Designing a nanobody against a DUF1858 domain-containing protein

The target is a DUF1858 domain-containing protein from Bacteroidota, and the sequence used here may be one domain of it. The binding site is a mostly helical, largely hydrophobic surface interspersed with polar and positively charged side chains.

Target sequence: MSHKLLMITPKTRVGELLEAYPALEQVLIDISPVFAKLKNPVLRRTVAKVATLQQAAIIGNMPVENLVNHLRLAVGQDQMSESAGDEDYLSANPPEWFHNEAILPHFDATVMINRGENPMNEILSHAKRLSGDQIFELVTPFVPAPIIGILKEKGFQVWSLQALGQVKTYIRKCQE

Starting nanobody: EVQLVESGGGLVQAGGSLRLSCVASGIPFSRNLVAWYRQPPGNERDWVATILGGVTFYADSVKGRFTVSRDNAKNTLYLQMNSLEPEDTATYYCWDNDYNIWGQGTLVTVSS

In silico complex, binder last:
């Protein structure tokens, strides 16, 4: 299973997170100095394997929502930086294929993600059911770069727009 | 001098209970990262339980049966062990992360 498919939730284990996103170790330390203990390999093999982000938030004396949102933003920013030269899906201007009148299926994955659930299968199911020039609107709390990568590999056209603490990603089947 | 001294080990029948203690001297346990480990005969040290920032963590093999706690006024770390099994037979050690020190260990033998 690709580590790039890990959606960050309150139930995500710290060890699992750091295997998928090694750069988040420093992000955690920047959030609170208590997380510098993650540099200890003994802690990494023991506590980090069982501790959830919810428990980590207690240790860091912060709301879990703040911790998870900060980590999700960091993953999205990393993908934006890596993709800026090669990917049009984050352009401020809508692509030529985007027509607001064609938006029909809608899925807000925000609640599902915030509960610690992985919406991947639900999202792929909606995308597979698209016909003609229909456009699927996906709402997430951060840029869903792993999902976008999979959709592009499957031949979908993708455009994401970031606004007011949400990301809207528009998905259409590639026209022949 | 900084040292950790474990006590409370002994022989107990399967299904029984023991409470281990670890007293720190020379420095306080206070808010340090502290843990219990065990070494079964002929095997490597295995992690048992940890206290970090007031939150407790347990290895899967002991979760629900063992409870780690601390008494800061007595500078003591505890491990309450219930529903003991022969596989719990080991020398139990306490560990303080900040000083990277171990106690001498206390032997727990669980008989059938």

Both chains are numbered sequentially, without an antibody numbering scheme. The site comprises target V34, K37, V42, L43, T46, V47, V50, Q55, I58 and I59 in helices, and R13, N40 and A51 in loops. All structures and binding changes here come from computer prediction, with nothing measured at the bench.

Every swap is in the nanobody, whose binding loops are CDR1, CDR2 and CDR3. Each mutant is compared with the baseline, the best design so far.

1. F57I weakens predicted binding. In CDR2, the phenylalanine lies against target V47, V50, A51, Q55 and I59, whereas isoleucine reaches only Q55. Binder T50 also loses target V47, and new contacts with target K37 and T46 do not compensate. Both side chains are hydrophobic, so the ring's breadth is probably what suits this patch. The starting design remains the baseline.

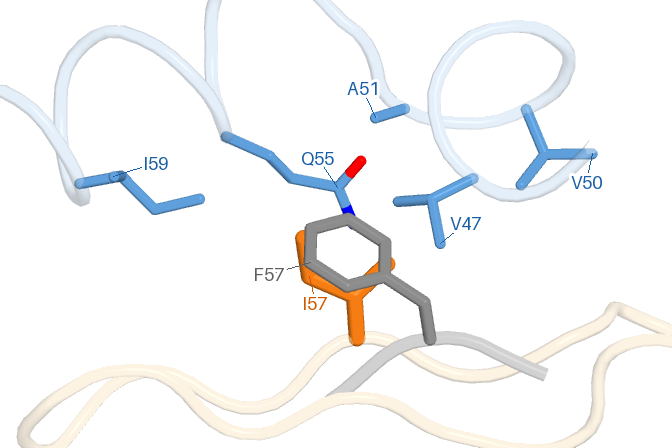
F57I beside target V47, V50, A51, Q55 and I59, with the old side chain gray, the new one orange and target residues blue. These views use one predicted model apiece and draw its polar contacts as dashes; the discussion ignores those that don't recur across predictions.

2. N32D+N97D leaves predicted binding about the same. In CDR1, position 32 goes from having no stable contact to touching target K37. In CDR3, D97 keeps the asparagine's hydrogen bond to target N40 and adds a salt bridge to K37. The cost of stripping water from the new charges may cancel that attraction. Neither swap is kept.

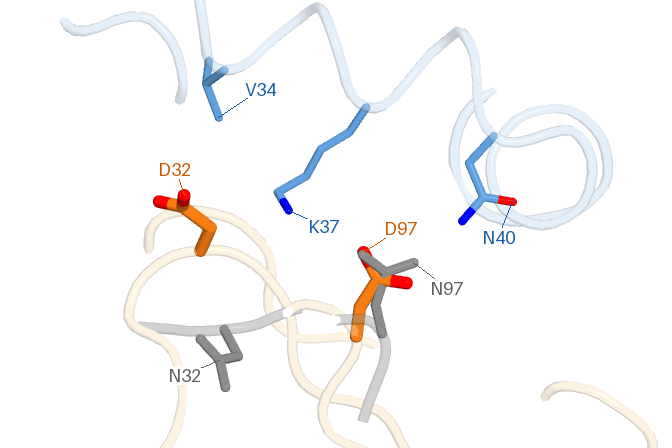
N32D and N97D with target V34, K37 and N40.

3. L33D+T50S+F57Y is strongly disfavored by the calculation. In the baseline, L33 of CDR1 rests on target L43, T50 of CDR2 on target V47, and F57 on its broad patch. The mutant cannot be placed reliably, so its contacts are unknown. A charge beside a leucine, a lost methyl group or an added hydroxyl could each hurt on this oily surface. All are discarded.

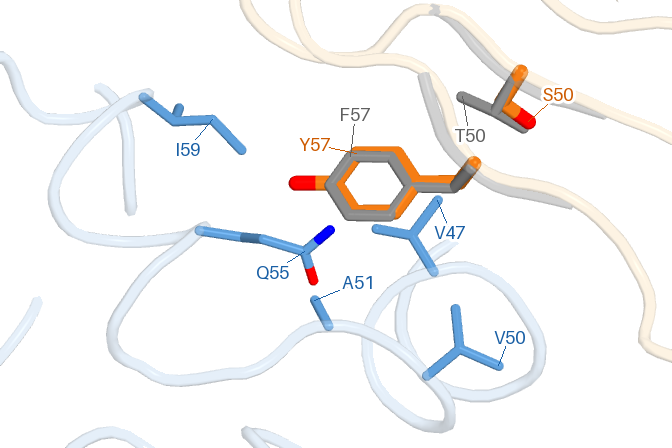
F57Y and T50S, overlaid on the baseline pose, with target V47, V50, A51, Q55 and I59.

4. T50I+D98I brings a large predicted loss and is dropped. No dependable arrangement of the complex emerges, but isoleucine cannot form the salt bridge that D98 of CDR3 makes with target K37. It is also bulkier than the threonine that sits against target V47. Either swap, or both, could be responsible.

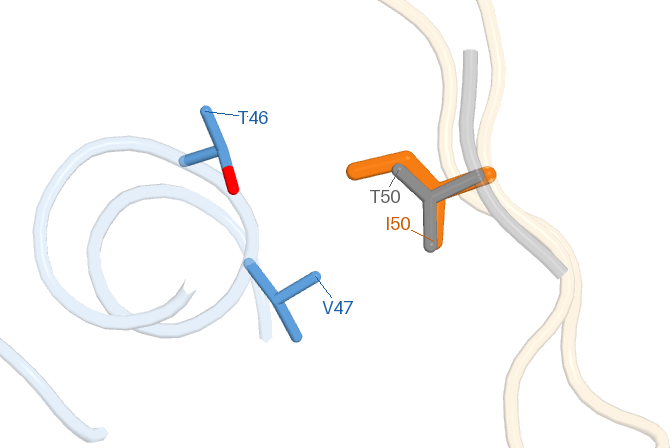
T50I with target T46 and V47.

5. With G53R, the modelled interaction gets stronger. The CDR2 glycine has no lasting contact, while arginine lies along target V34 and I59 and hydrogen-bonds to the I59 backbone. Binder L33 also picks up target K37. Arginine probably suits this spot because its hydrocarbon stem can cover hydrophobic residues while its tip donates hydrogen bonds. This mutant becomes the baseline.

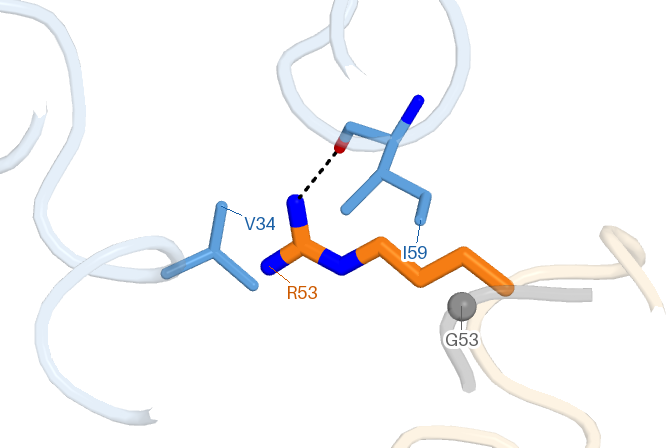
G53R with target V34 and I59.

6. The predicted effect of L52E+F57N+N97H is strongly negative. Beforehand, L52 of CDR2 touches target K37 and I59, F57 covers its patch, and N97 hydrogen-bonds to target N40. The mutant's placement is too uncertain to read contacts from. Making two hydrophobic residues polar is a plausible cause, although the histidine may contribute. The baseline stands.

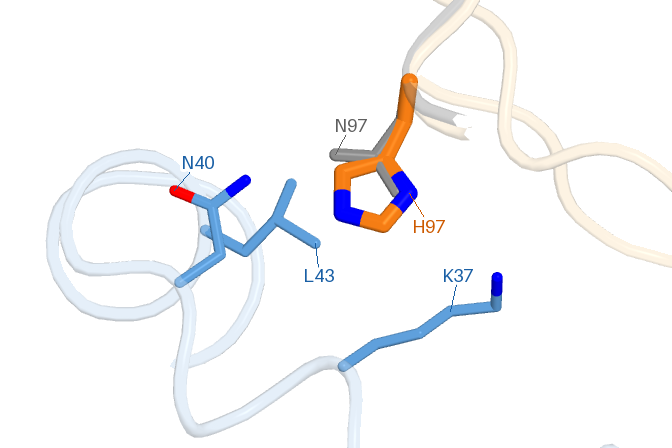
N97H, overlaid on the baseline pose, with target K37, N40 and L43.

7. T50L makes predicted binding much weaker. Leucine still touches target V47, as threonine does, but binder L33 loses target K37, and binder N97 shifts its hydrogen bond from target N40 to K37. This suggests that the larger side chain nudges the interface out of register, even while keeping its own contact. T50 stays.

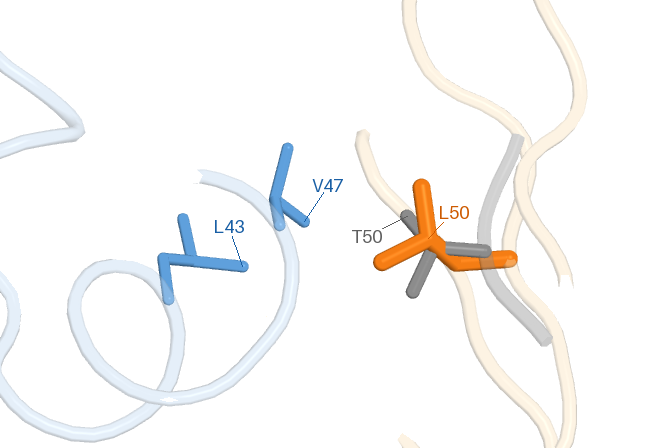
T50L with target L43 and V47.

8. S30K+Y99N yields a predicted gain. Neither position 30 in CDR1 nor position 99 in CDR3 holds a consistent contact with the target, before or after. The contacts therefore do not explain the result, and neither swap can be credited alone. Both join G53R in the baseline.

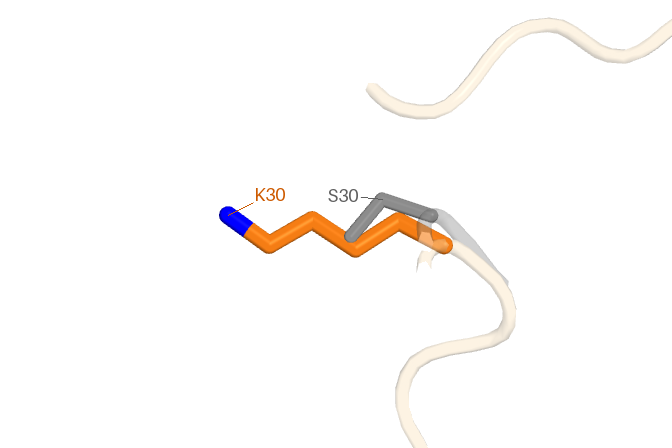
S30K, with no target residue near enough to be drawn.

9. For L33S+L52Y+D98E, the modelled interaction gets far weaker. All three original residues meet target K37: L33 also touches target L43, L52 also touches target I59, and D98 supplies the salt bridge. The mutant has no trustworthy placement. Glutamate preserves the charge, so lost hydrophobic surface at 33, extra bulk at 52 or altered reach at 98 are likelier explanations. None is carried forward.

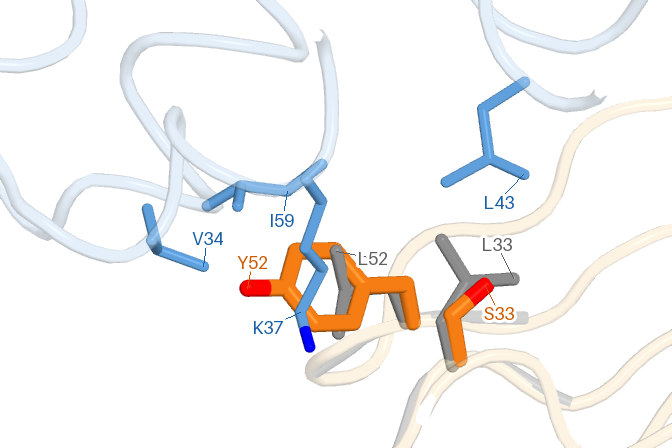
L52Y and L33S, overlaid on the baseline pose, with target V34, K37, L43 and I59.

10. L33F+L52E+Y58T is heavily disfavored by the calculation. F33 keeps target L43 but trades K37 for V47, while E52 keeps target I59 and forms a salt bridge with K37. Position 58 in CDR2 only grazes target V50 either way. Elsewhere, the backbone of binder T56 gains a hydrogen bond to target Q55, and binder R53 loses target V34. The new polar bonds may be poor compensation for disturbed packing, and the baseline is unchanged.

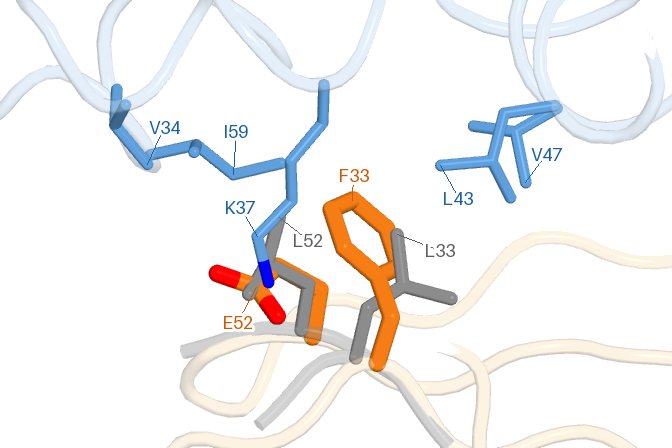
L52E and L33F with target V34, K37, L43, V47 and I59.

11. F29Y has a negative predicted effect. Neither ring at this CDR1 position engages the target steadily, yet binder L33 loses target K37 and binder W95, in CDR3, loses target L43. The added hydroxyl may act indirectly by changing how the loop sits. F29 is retained.

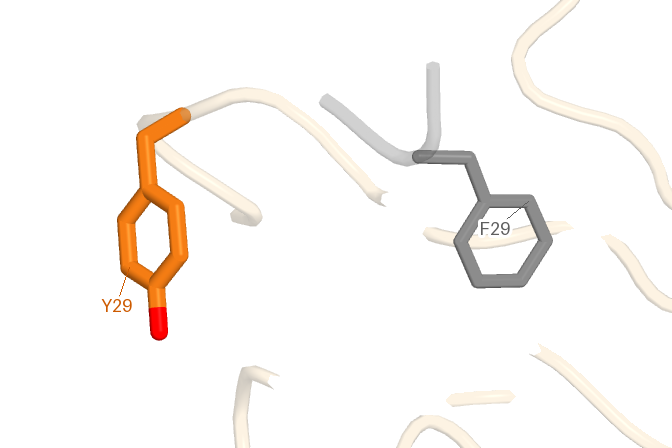
F29Y, with the old binder overlaid on the new pose and no target residue near enough to be drawn.

12. T50P+T56R produces a large predicted loss. Proline preserves the contact with target V47, and position 56 in CDR2 merely brushes target Q55 before and after. However, binder W47 loses target V47 and binder F57 loses target V50, while contacts appear with target K37, V42 and T46. Proline restricts the backbone and could distort CDR2, although its effect is not separated from the arginine's. Both swaps are set aside.

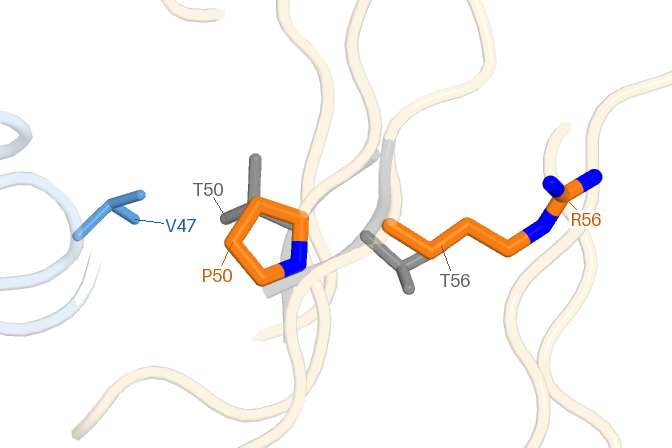
T50P and T56R with target V47.

13. R31M+N32D+N97I is favored by the calculation. CDR1 positions 31 and 32 have no stable target contact in either design. I97 gives up the hydrogen bond to target N40 and only skims N40 and L43. Binder W47 also loses target V47 and V50, and binder W95 loses target L43. These contacts do not account for the gain, and no swap is isolated. All three enter the baseline.

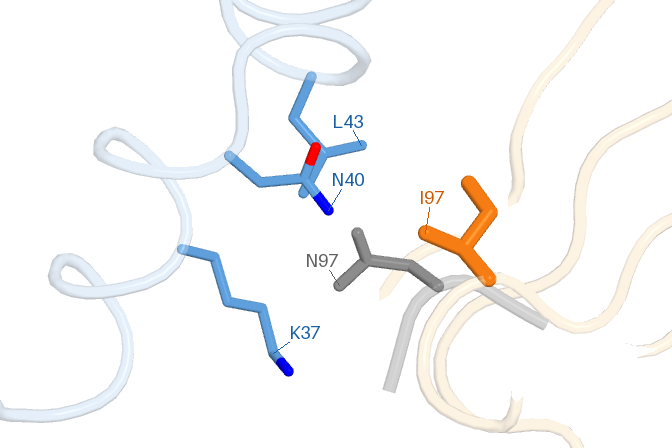
N97I with target K37, N40 and L43.

14. Predicted binding is far weaker with F57V+D98T. The complex cannot be modelled with confidence, but valine is probably too short to span the phenylalanine's patch from target V47 to I59. Threonine also lacks the charge for a salt bridge with target K37. The baseline keeps F57 and D98.

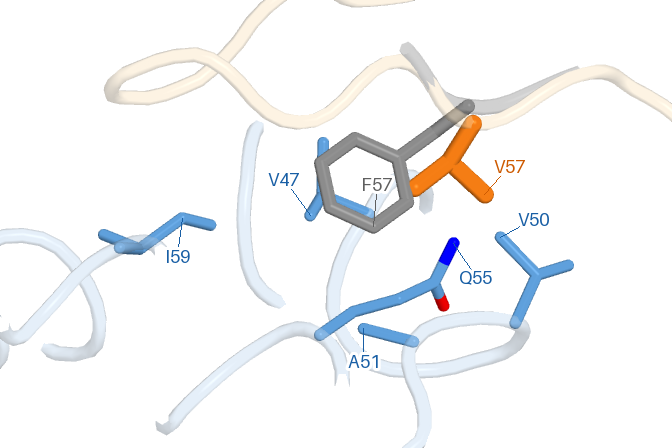
F57V, overlaid on the baseline pose, with target V47, V50, A51, Q55 and I59.

15. L33M+V55F+D98Q has a strongly negative predicted effect. M33 holds target L43 but loses K37, and Q98 forfeits the K37 salt bridge without finding another partner. In CDR2, F55 keeps the valine's contacts with target I58 and I59 but loses target Q55. Binder L52 loses target I59, and R53 loses its hydrogen bond there, although contacts form elsewhere with target V42 and V50. A looser hold on both K37 and I59 is a likely cause. The mutant is not kept.

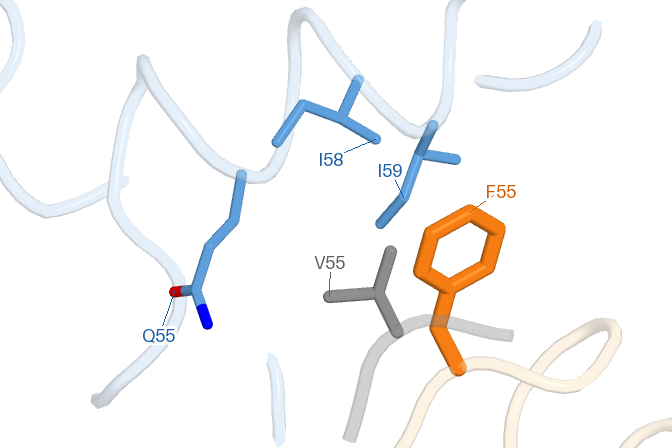
V55F with target Q55, I58 and I59.

The best design overall is mutant 13, which carries S30K+R31M+N32D+G53R+N97I+Y99N. Its predicted binding is much stronger than that of the starting nanobody, and its interface is modelled with confidence.

Final sequence: EVQLVESGGGLVQAGGSLRLSCVASGIPFKMDLVAWYRQPPGNERDWVATILRGVTFYADSVKGRFTVSRDNAKNTLYLQMNSLEPEDTATYYCWDIDNNIWGQGTLVTVSS

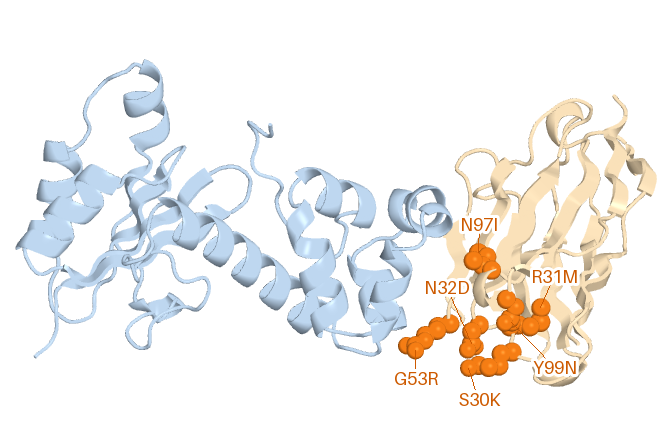
The whole final complex, with the target pale blue, the binder pale orange and side chains that differ from the start as orange spheres.

Against this target, the predictions favor a closely fitted hydrophobic face centered on CDR2. They prefer phenylalanine at binder position 57 to span target V47, V50, A51, Q55 and I59, and a compact threonine at 50 against target V47. Arginine at 53, the only swap to give a predicted gain on its own, adds packing and a hydrogen bond to the backbone of target I59.

The favored designs also keep aliphatic L33, L52 and V55, and an acidic D98 paired with target K37, although these positions change only in combined swaps. Framework W47 and CDR3 W95 cover target T46 and V42 respectively, but are never varied. Binder K63 lies near the like-charged target R13, a possible repulsion that is also untested.

The calculations argue against shrinking F57, enlarging T50 or adding a hydroxyl to F29. Less directly, they disfavor making the contact leucines polar or removing the charge at 98. An extra salt bridge does not ensure a predicted gain, whereas CDR1 and CDR3 positions with little direct contact can offer one.